Target, a VOC family protein from Actinomycetes: MLCRDEGEIDAYWANLSHVPDSEQCGWCKDRFGISWQIIPENMADLTRRPEQIGVMMGQKKIVIEELENA

Starting nanobody, numbered sequentially along its chain: QVQLVESGGGVVQTGDSLMLSCTVSGHSFSDSYEGWFRQTPRKQREFVAAIDISDGEPIYGNSVKGRFTVSRDNAKNMVYLRMNSLKPEDTAVYFCAVVLFIYDPDDGFYIRPYWGQGTQVTVSS

Folding the sequences together gives this model.
Amino acid sequence: MLCRDEGEIDAYWANLSHVPDSEQCGWCKDRFGISWQIIPENMADLTRRPEQIGVMMGQKKIVIEELENA
Amino acid sequence: QVQLVESGGGVVQTGDSLMLSCTVSGHSFSDSYEGWFRQTPRKQREFVAAIDISDGEPIYGNSVKGRFTVSRDNAKNMVYLRMNSLKPEDTAVYFCAVVLFIYDPDDGFYIRPYWGQGTQVTVSS
């Protein structure tokens, strides 16, 4: 699920994430057990460097600013 | 599915060398990064080293540059981390990681990370 900005990420995350223990790297699981990845449209650009991948791997919901500042 | 098994951790002294190994199974290596991360007692996860599978180039974190070498054996599906000139600040749990970049015609682009269970490296002064 590709989002334009952090606000769209937050909205989808709030509606879909139902299983806290499943949250990692933008992945969440809904109440029906379906897994979703909620990421920005430019995620490929935000994960170009290994430092950015390391930051992403420590995230549950994606926080764009943290990837930009990595 | 994808499985990552680290080995080679242990207790060593300042200045020693140690080599970590990671067996990676359950996927083909194409659009991926393979690397090593570490988590200190303060629970900060830190990037150590990675290989960009597309061009084979290694990338190192600043704190380990010149001391550590990451390498890959495609025939054995293994990733290695050779650590030289170890310091007490290198003490951490070291995690092998694989990050797959997936381009699905129906589902689009997504990223799937896989983590090992970690191996402890302790460097005594």

Nothing here is measured in a lab: both the structures and the effect of every change are computed predictions.

Q: Trial 1 swaps two nanobody residues, Y33P and I111R. Tyr33 in CDR1 rests on the target's Ile53. Ile111 in CDR3 lies against target Met43 and Met56, and its backbone hydrogen-bonds to Trp27 and Gln37. What happens?

A: The modelled interaction gets much weaker, and the nanobody has no reliable placement. Burying a charged arginine between methionines is probably costly, and proline removes an aromatic contact while constraining the backbone. Either could be responsible.

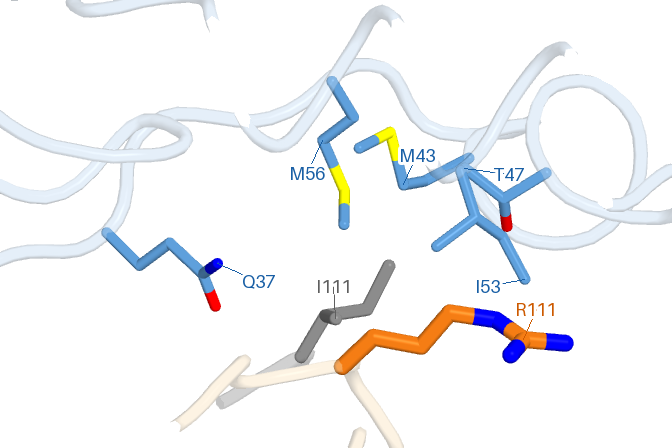
I111R near target Gln37, Met43 and Met56, with the old side chain gray, the new one orange and target residues blue. Only one of the repeated predictions is pictured each time, with dashes for its possible hydrogen bonds; only those that persist from model to model count as bonds in the text.

Q: Trial 2 makes V99A, F101I, Y110W and I111F, all in CDR3. On the target, Val99 touches Met57, Phe101 meets Thr47 and Ile53, Tyr110 leans on Trp27, and Ile111 sits against Met43 and Met56. How does this set fare?

A: It is expected to hurt, and the predicted arrangement becomes uncertain. All the new side chains are largely hydrophobic, so shape may be the trouble: two positions shrink while two grow.

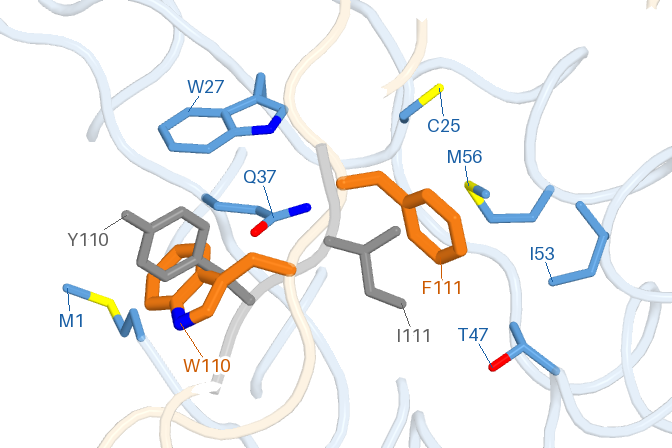
I111F and Y110W, with target Trp27, Gln37 and Met56.

Q: Trial 3 combines I59K, A97L, F101L and P113I. Ile59 in CDR2 touches the target's Pro50. In CDR3, Ala97 grazes target Met57, Phe101 meets Thr47 and Ile53, and Pro113 lies against Cys25 and Met57. What is the effect?

A: Predicted binding drops sharply, leaving no trustworthy complex to inspect. Lysine brings charge to a nonpolar contact and Leu101 lacks the broad ring of phenylalanine, but no single swap can be blamed.

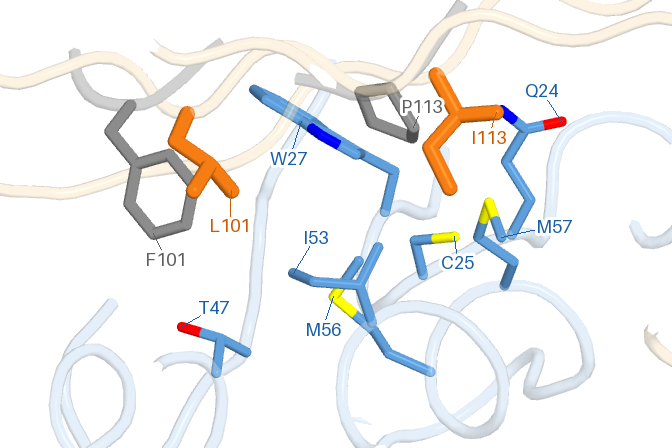
P113I and F101L, with target Cys25, Thr47, Ile53 and Met57.

Q: Trial 4 pairs F101G with F109Y. The nanobody's Phe101 covers target Thr47 and Ile53, while Phe109 covers Ile39, Met43 and Ala44. What do these swaps do?

A: They weaken the modelled interaction, and the binding geometry is left in doubt. Glycine removes a whole side chain and loosens the loop, which seems the larger disturbance, though tyrosine's hydroxyl might also sit poorly on a nonpolar patch.

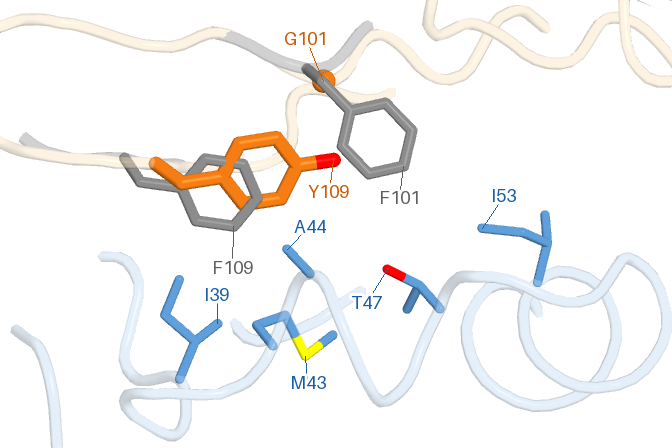
F109Y and F101G, with target Ile39, Met43, Ala44, Thr47 and Ile53.

Q: Trial 5 tries Y33W and I111N, replacing the ring on target Ile53 and the side chain against target Met43 and Met56. Does that help or hurt?

A: It is predicted to hurt, with no dependable docking position. Asparagine is close to isoleucine in size, but its amide needs hydrogen-bond partners that methionines supply poorly. Tryptophan may also be too bulky at 33.

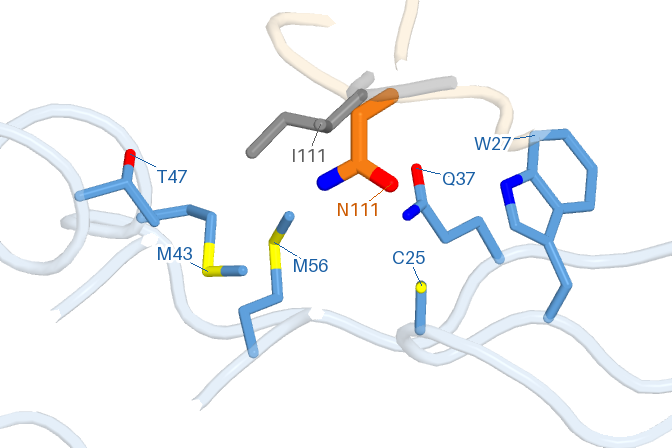
I111N, with target Trp27, Gln37, Met43 and Met56.

Q: Trial 6 makes A50S and I111L. The nanobody's Ala50, in CDR2, has no lasting target contact, while Ile111 touches target Met43 and Met56. Where does this land?

A: The modelled interaction is about the same, so the starting design stays. Leu111 keeps the backbone hydrogen bonds and the methionine contacts, and also rests on target Gln37. The nanobody's Val99 reaches Met56, and Ser50 stays clear of the target. Leucine probably fits because it matches isoleucine in size and greasiness.

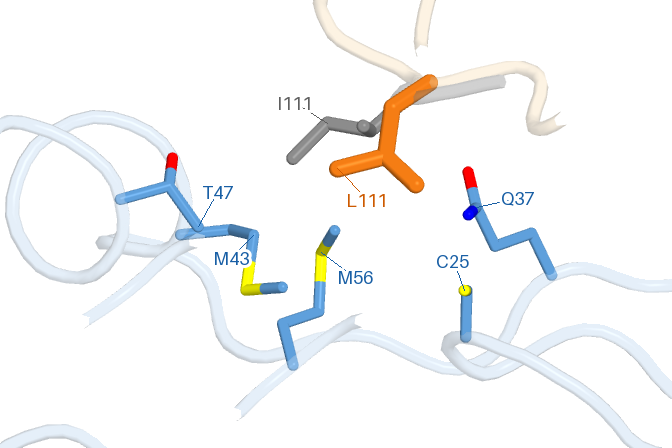
I111L, with target Gln37, Met43 and Met56.

Q: Trial 7 brings F101Y, Y110S, I111F and P113S. On the target, the old residues touch Thr47 and Ile53 (Phe101), Trp27 (Tyr110), Met43 and Met56 (Ile111), and Cys25 and Met57 (Pro113). What follows?

A: Expected binding falls, and the complex cannot be modelled with confidence. The serines give up nonpolar surface, and a rigid ring may crowd position 111. Phe111 also appears in trial 2, but there too it comes with other swaps.

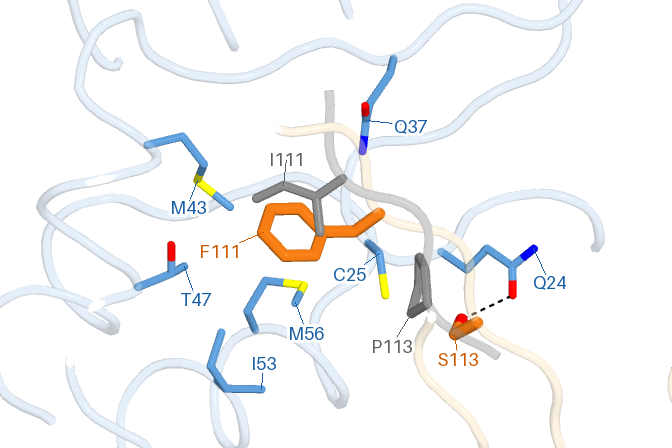
I111F and P113S, with target Cys25, Gln37, Met43 and Met56.

Q: Trial 8 makes Y110D and R112K. Both old CDR3 side chains lie against the target's Trp27. How does the design respond?

A: Its modelled interaction gets weaker and its position on the target becomes unclear. Tyrosine and arginine both have flat groups that can lie along a tryptophan ring. Aspartate is short and charged, and lysine lacks arginine's flat tip, so this contact may suffer.

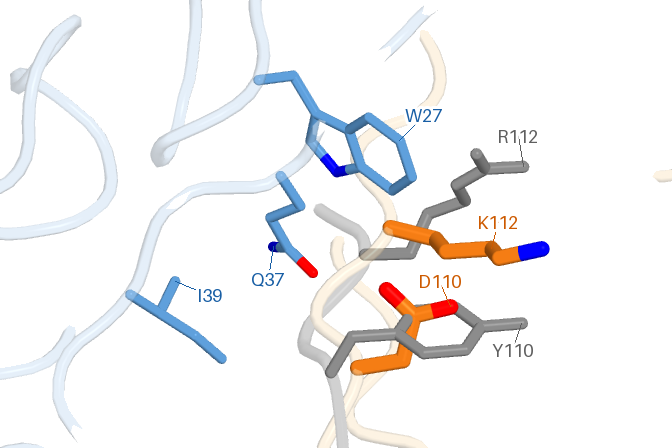
Y110D and R112K, with target Trp27, Gln37 and Ile39.

Q: Trial 9 couples S32A with R112P. Ser32 in CDR1 makes no regular contact with the target, and Arg112 leans on target Trp27. What comes of it?

A: The pair is expected to hurt badly, and no convincing bound structure emerges. In this design, the Trp27 contact may depend on arginine, or either swap may disturb its loop.

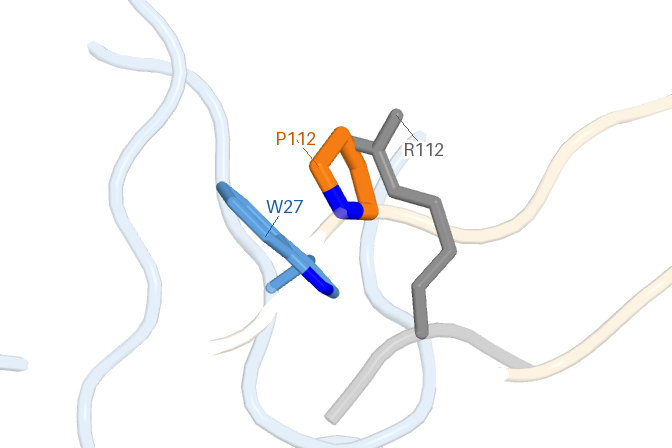
R112P beside target Trp27.

Q: Trial 10 makes L100A and P113I in CDR3. Leu100 has no consistent target contact, and Pro113 touches target Cys25 and Met57. What is the result?

A: The modelled interaction gets much stronger, and with both swaps this becomes the best design so far. Ile113 lies across target Gln24, Cys25 and Trp27, while Ala100 stays off the target. The nanobody's Phe101 gains Met56, Phe109 loses Ile39, and Arg112 largely lets go of Trp27.

Replacing proline frees the backbone and supplies a side chain with more reach, which may let the loop resettle. Ala100 could contribute indirectly, and P113I is also part of the much weaker prediction in trial 3, so context matters.

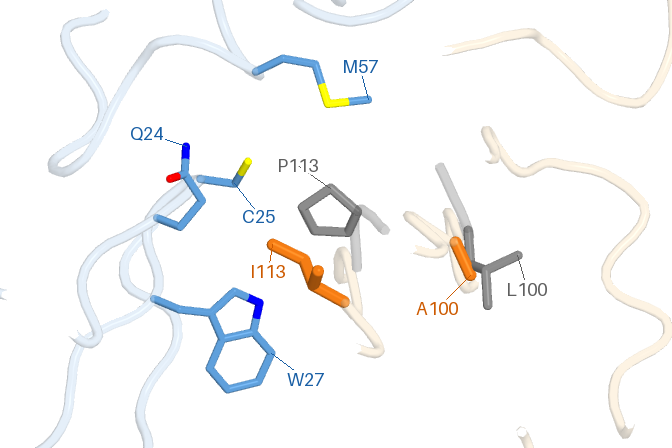
P113I and L100A, with target Gln24, Cys25, Trp27 and Met57.

Q: Trial 11 applies D31N, I53V, D106Y and I113P to that design. The nanobody's Asp31 (CDR1), Ile53 (CDR2) and Asp106 (CDR3) have no stable target contacts, while Ile113 spans target Gln24, Cys25 and Trp27. How does it compare?

A: It is weaker in the model and is set aside. Pro113 touches only Trp27, and the other new residues remain off the target. Losing Gln24 and Cys25 is the likeliest cause, which supports a role for position 113 in trial 10 without isolating it.

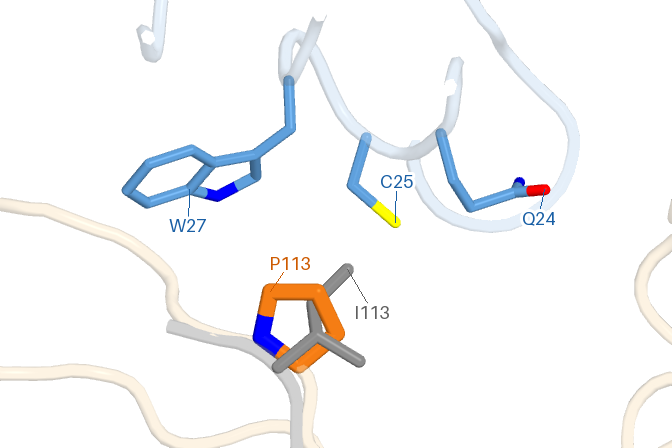
I113P, with target Gln24, Cys25 and Trp27.

Q: Trial 12 makes D52N, E57T, D106Y and I113L. The nanobody's Asp52 and Glu57 in CDR2, like Asp106, do not regularly meet the target. Ile113 touches target Gln24, Cys25 and Trp27. What changes?

A: The modelled interaction strengthens, and all four swaps are carried forward. Thr57 now touches the target's Pro50, Leu113 holds Gln24 and Cys25 without a steady Trp27 contact, and Asn52 and Tyr106 make no contacts. Threonine's methyl group plausibly suits a proline ring better than glutamate's charge does. Shedding three negative charges may also help against an acidic target, though the credit cannot be divided.

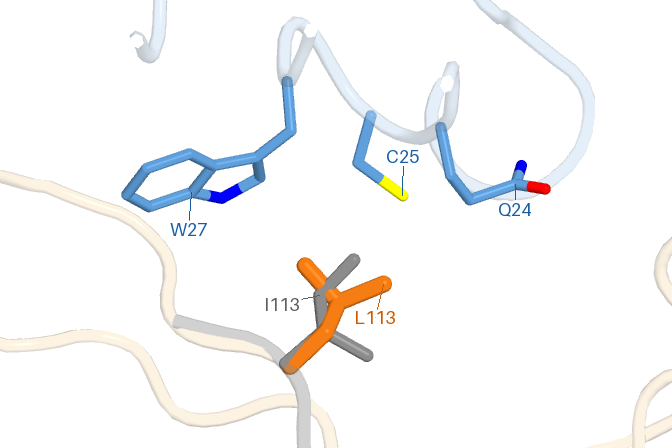
I113L, with target Gln24, Cys25 and Trp27.

Q: Trial 13 tries Y33I and I111S. Tyr33 now rests on target Ile53 and Met57, and Ile111 still meets Met43 and Met56. What does the prediction say?

A: The modelled interaction gets far weaker, and the nanobody's placement is no longer credible. Serine is probably too small and polar for the space between the methionines, while isoleucine may cover less of the target's helix than tyrosine's ring.

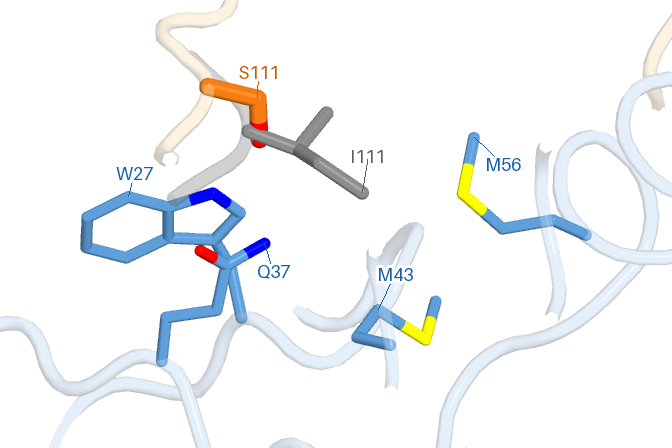
I111S, with the variant laid onto the earlier design's pose, near target Trp27, Gln37, Met43 and Met56.

Q: Trial 14 makes D107Y and R112P in CDR3. Asp107 has no persistent target contact, and Arg112 now only brushes target Trp27. Which way does it go?

A: The pair is expected to help, and both swaps join the best design so far. Tyr107 stays off the target and Pro112 just skims Trp27, so contacts do not explain the gain. Proline may steady the loop, or losing another negative charge may matter. The contrast with trial 9 could reflect Arg112 having less of a contact to lose, though the partner swap differs too.

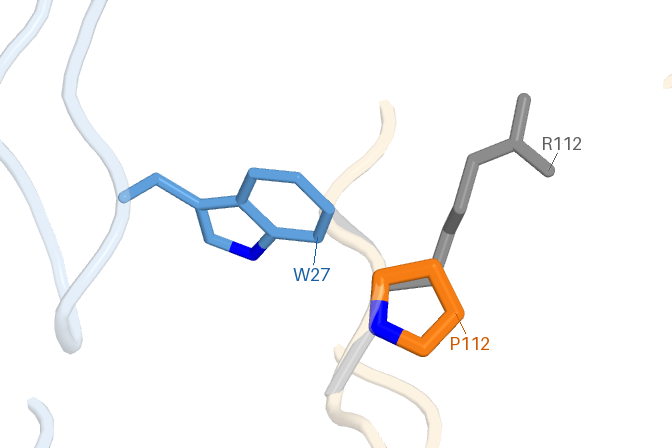
R112P next to target Trp27.

Q: Trial 15 restores two starting residues with Y106D and P112R. Tyr106 sits clear of the target, and Pro112 grazes target Trp27. What does this do?

A: Predicted binding weakens, so Tyr106 and Pro112 stay. Asp106 makes no contact and Arg112 hardly reaches Trp27, so again contacts offer no explanation. Loop shape or charge is a reasonable guess.

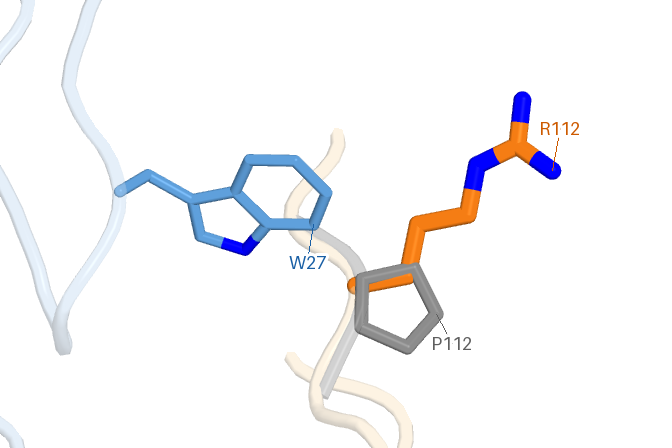
P112R next to target Trp27.

Q: Trial 16 combines I59Y and I111A. The nanobody's Ile59 now touches target Pro50, Ile53 and Gly54. Ile111 has its backbone bonds to target Trp27 and Gln37 and its side chain against Met43 and Met56. How does it turn out?

A: The modelled interaction is much weaker. Tyr59 keeps the same partners, and Ala111 keeps the backbone bonds but loses both methionines. New contacts from the nanobody's Ala50 to Met57 and from Phe109 to Ile39 do not compensate. The emptied space at 111 is the likeliest cause, although Tyr59 may contribute.

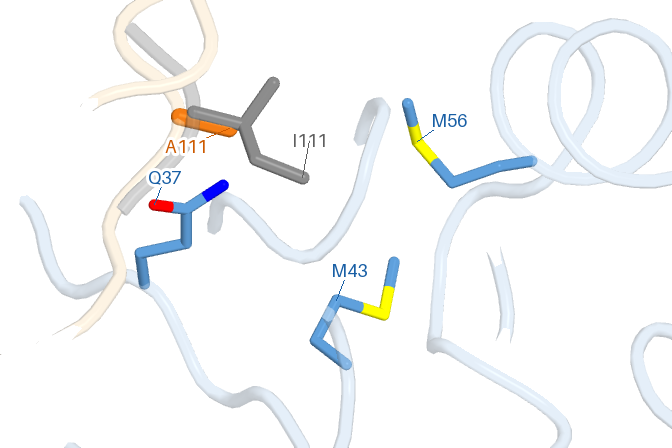
I111A, with target Gln37, Met43 and Met56.

The best design overall comes from trial 14 and carries D52N, E57T, L100A, D106Y, D107Y, R112P and P113L. Its interface is confidently modelled, and its predicted interaction is far stronger than the starting design's.

Final sequence: QVQLVESGGGVVQTGDSLMLSCTVSGHSFSDSYEGWFRQTPRKQREFVAAINISDGTPIYGNSVKGRFTVSRDNAKNMVYLRMNSLKPEDTAVYFCAVVAFIYDPYYGFYIPLYWGQGTQVTVSS

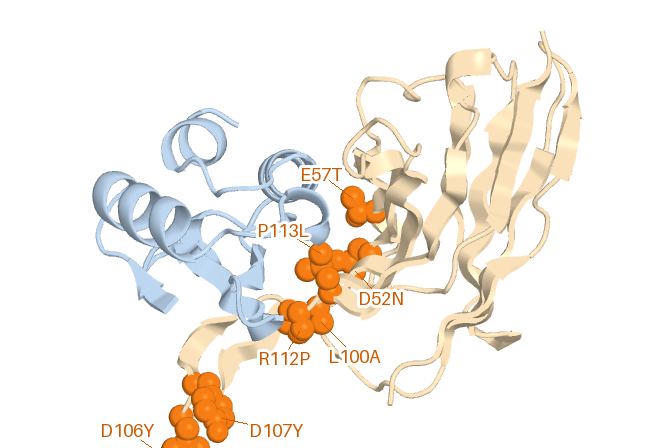
The whole final complex, with the target pale blue, the nanobody pale orange and side chains that differ from the start as orange spheres.

The predictions favor a mostly hydrophobic interface centered on CDR3. Nanobody position 111 suits isoleucine or leucine, filling the space by target Met43 and Met56 while its backbone bonds to Trp27 and Gln37. Position 113 suits the same pair, lying across Gln24, Cys25 and, in the final model, Trp27.

The favored designs keep Phe101 on target Thr47, Ile53 and Met56, Phe109 on Met43 and Ala44, Tyr33 on Ile53 and Met57, and Val99 on Met57. In CDR2, uncharged Thr57 and Ile59 cover the target's Pro50. The framework completes the interface, with Phe47 on target Met57, Phe37 and Trp115 on Gln24, and Gln44 and the backbone of Arg45 meeting Lys60.

The predictions argue against charged, polar, tiny or aromatic residues at 111, proline at 113, and replacing the rings at 33 and 101, though all these swaps come in combinations. More tentatively, they favor fewer acidic residues in the loops, and proline at 112 once arginine there no longer rests on the target's Trp27.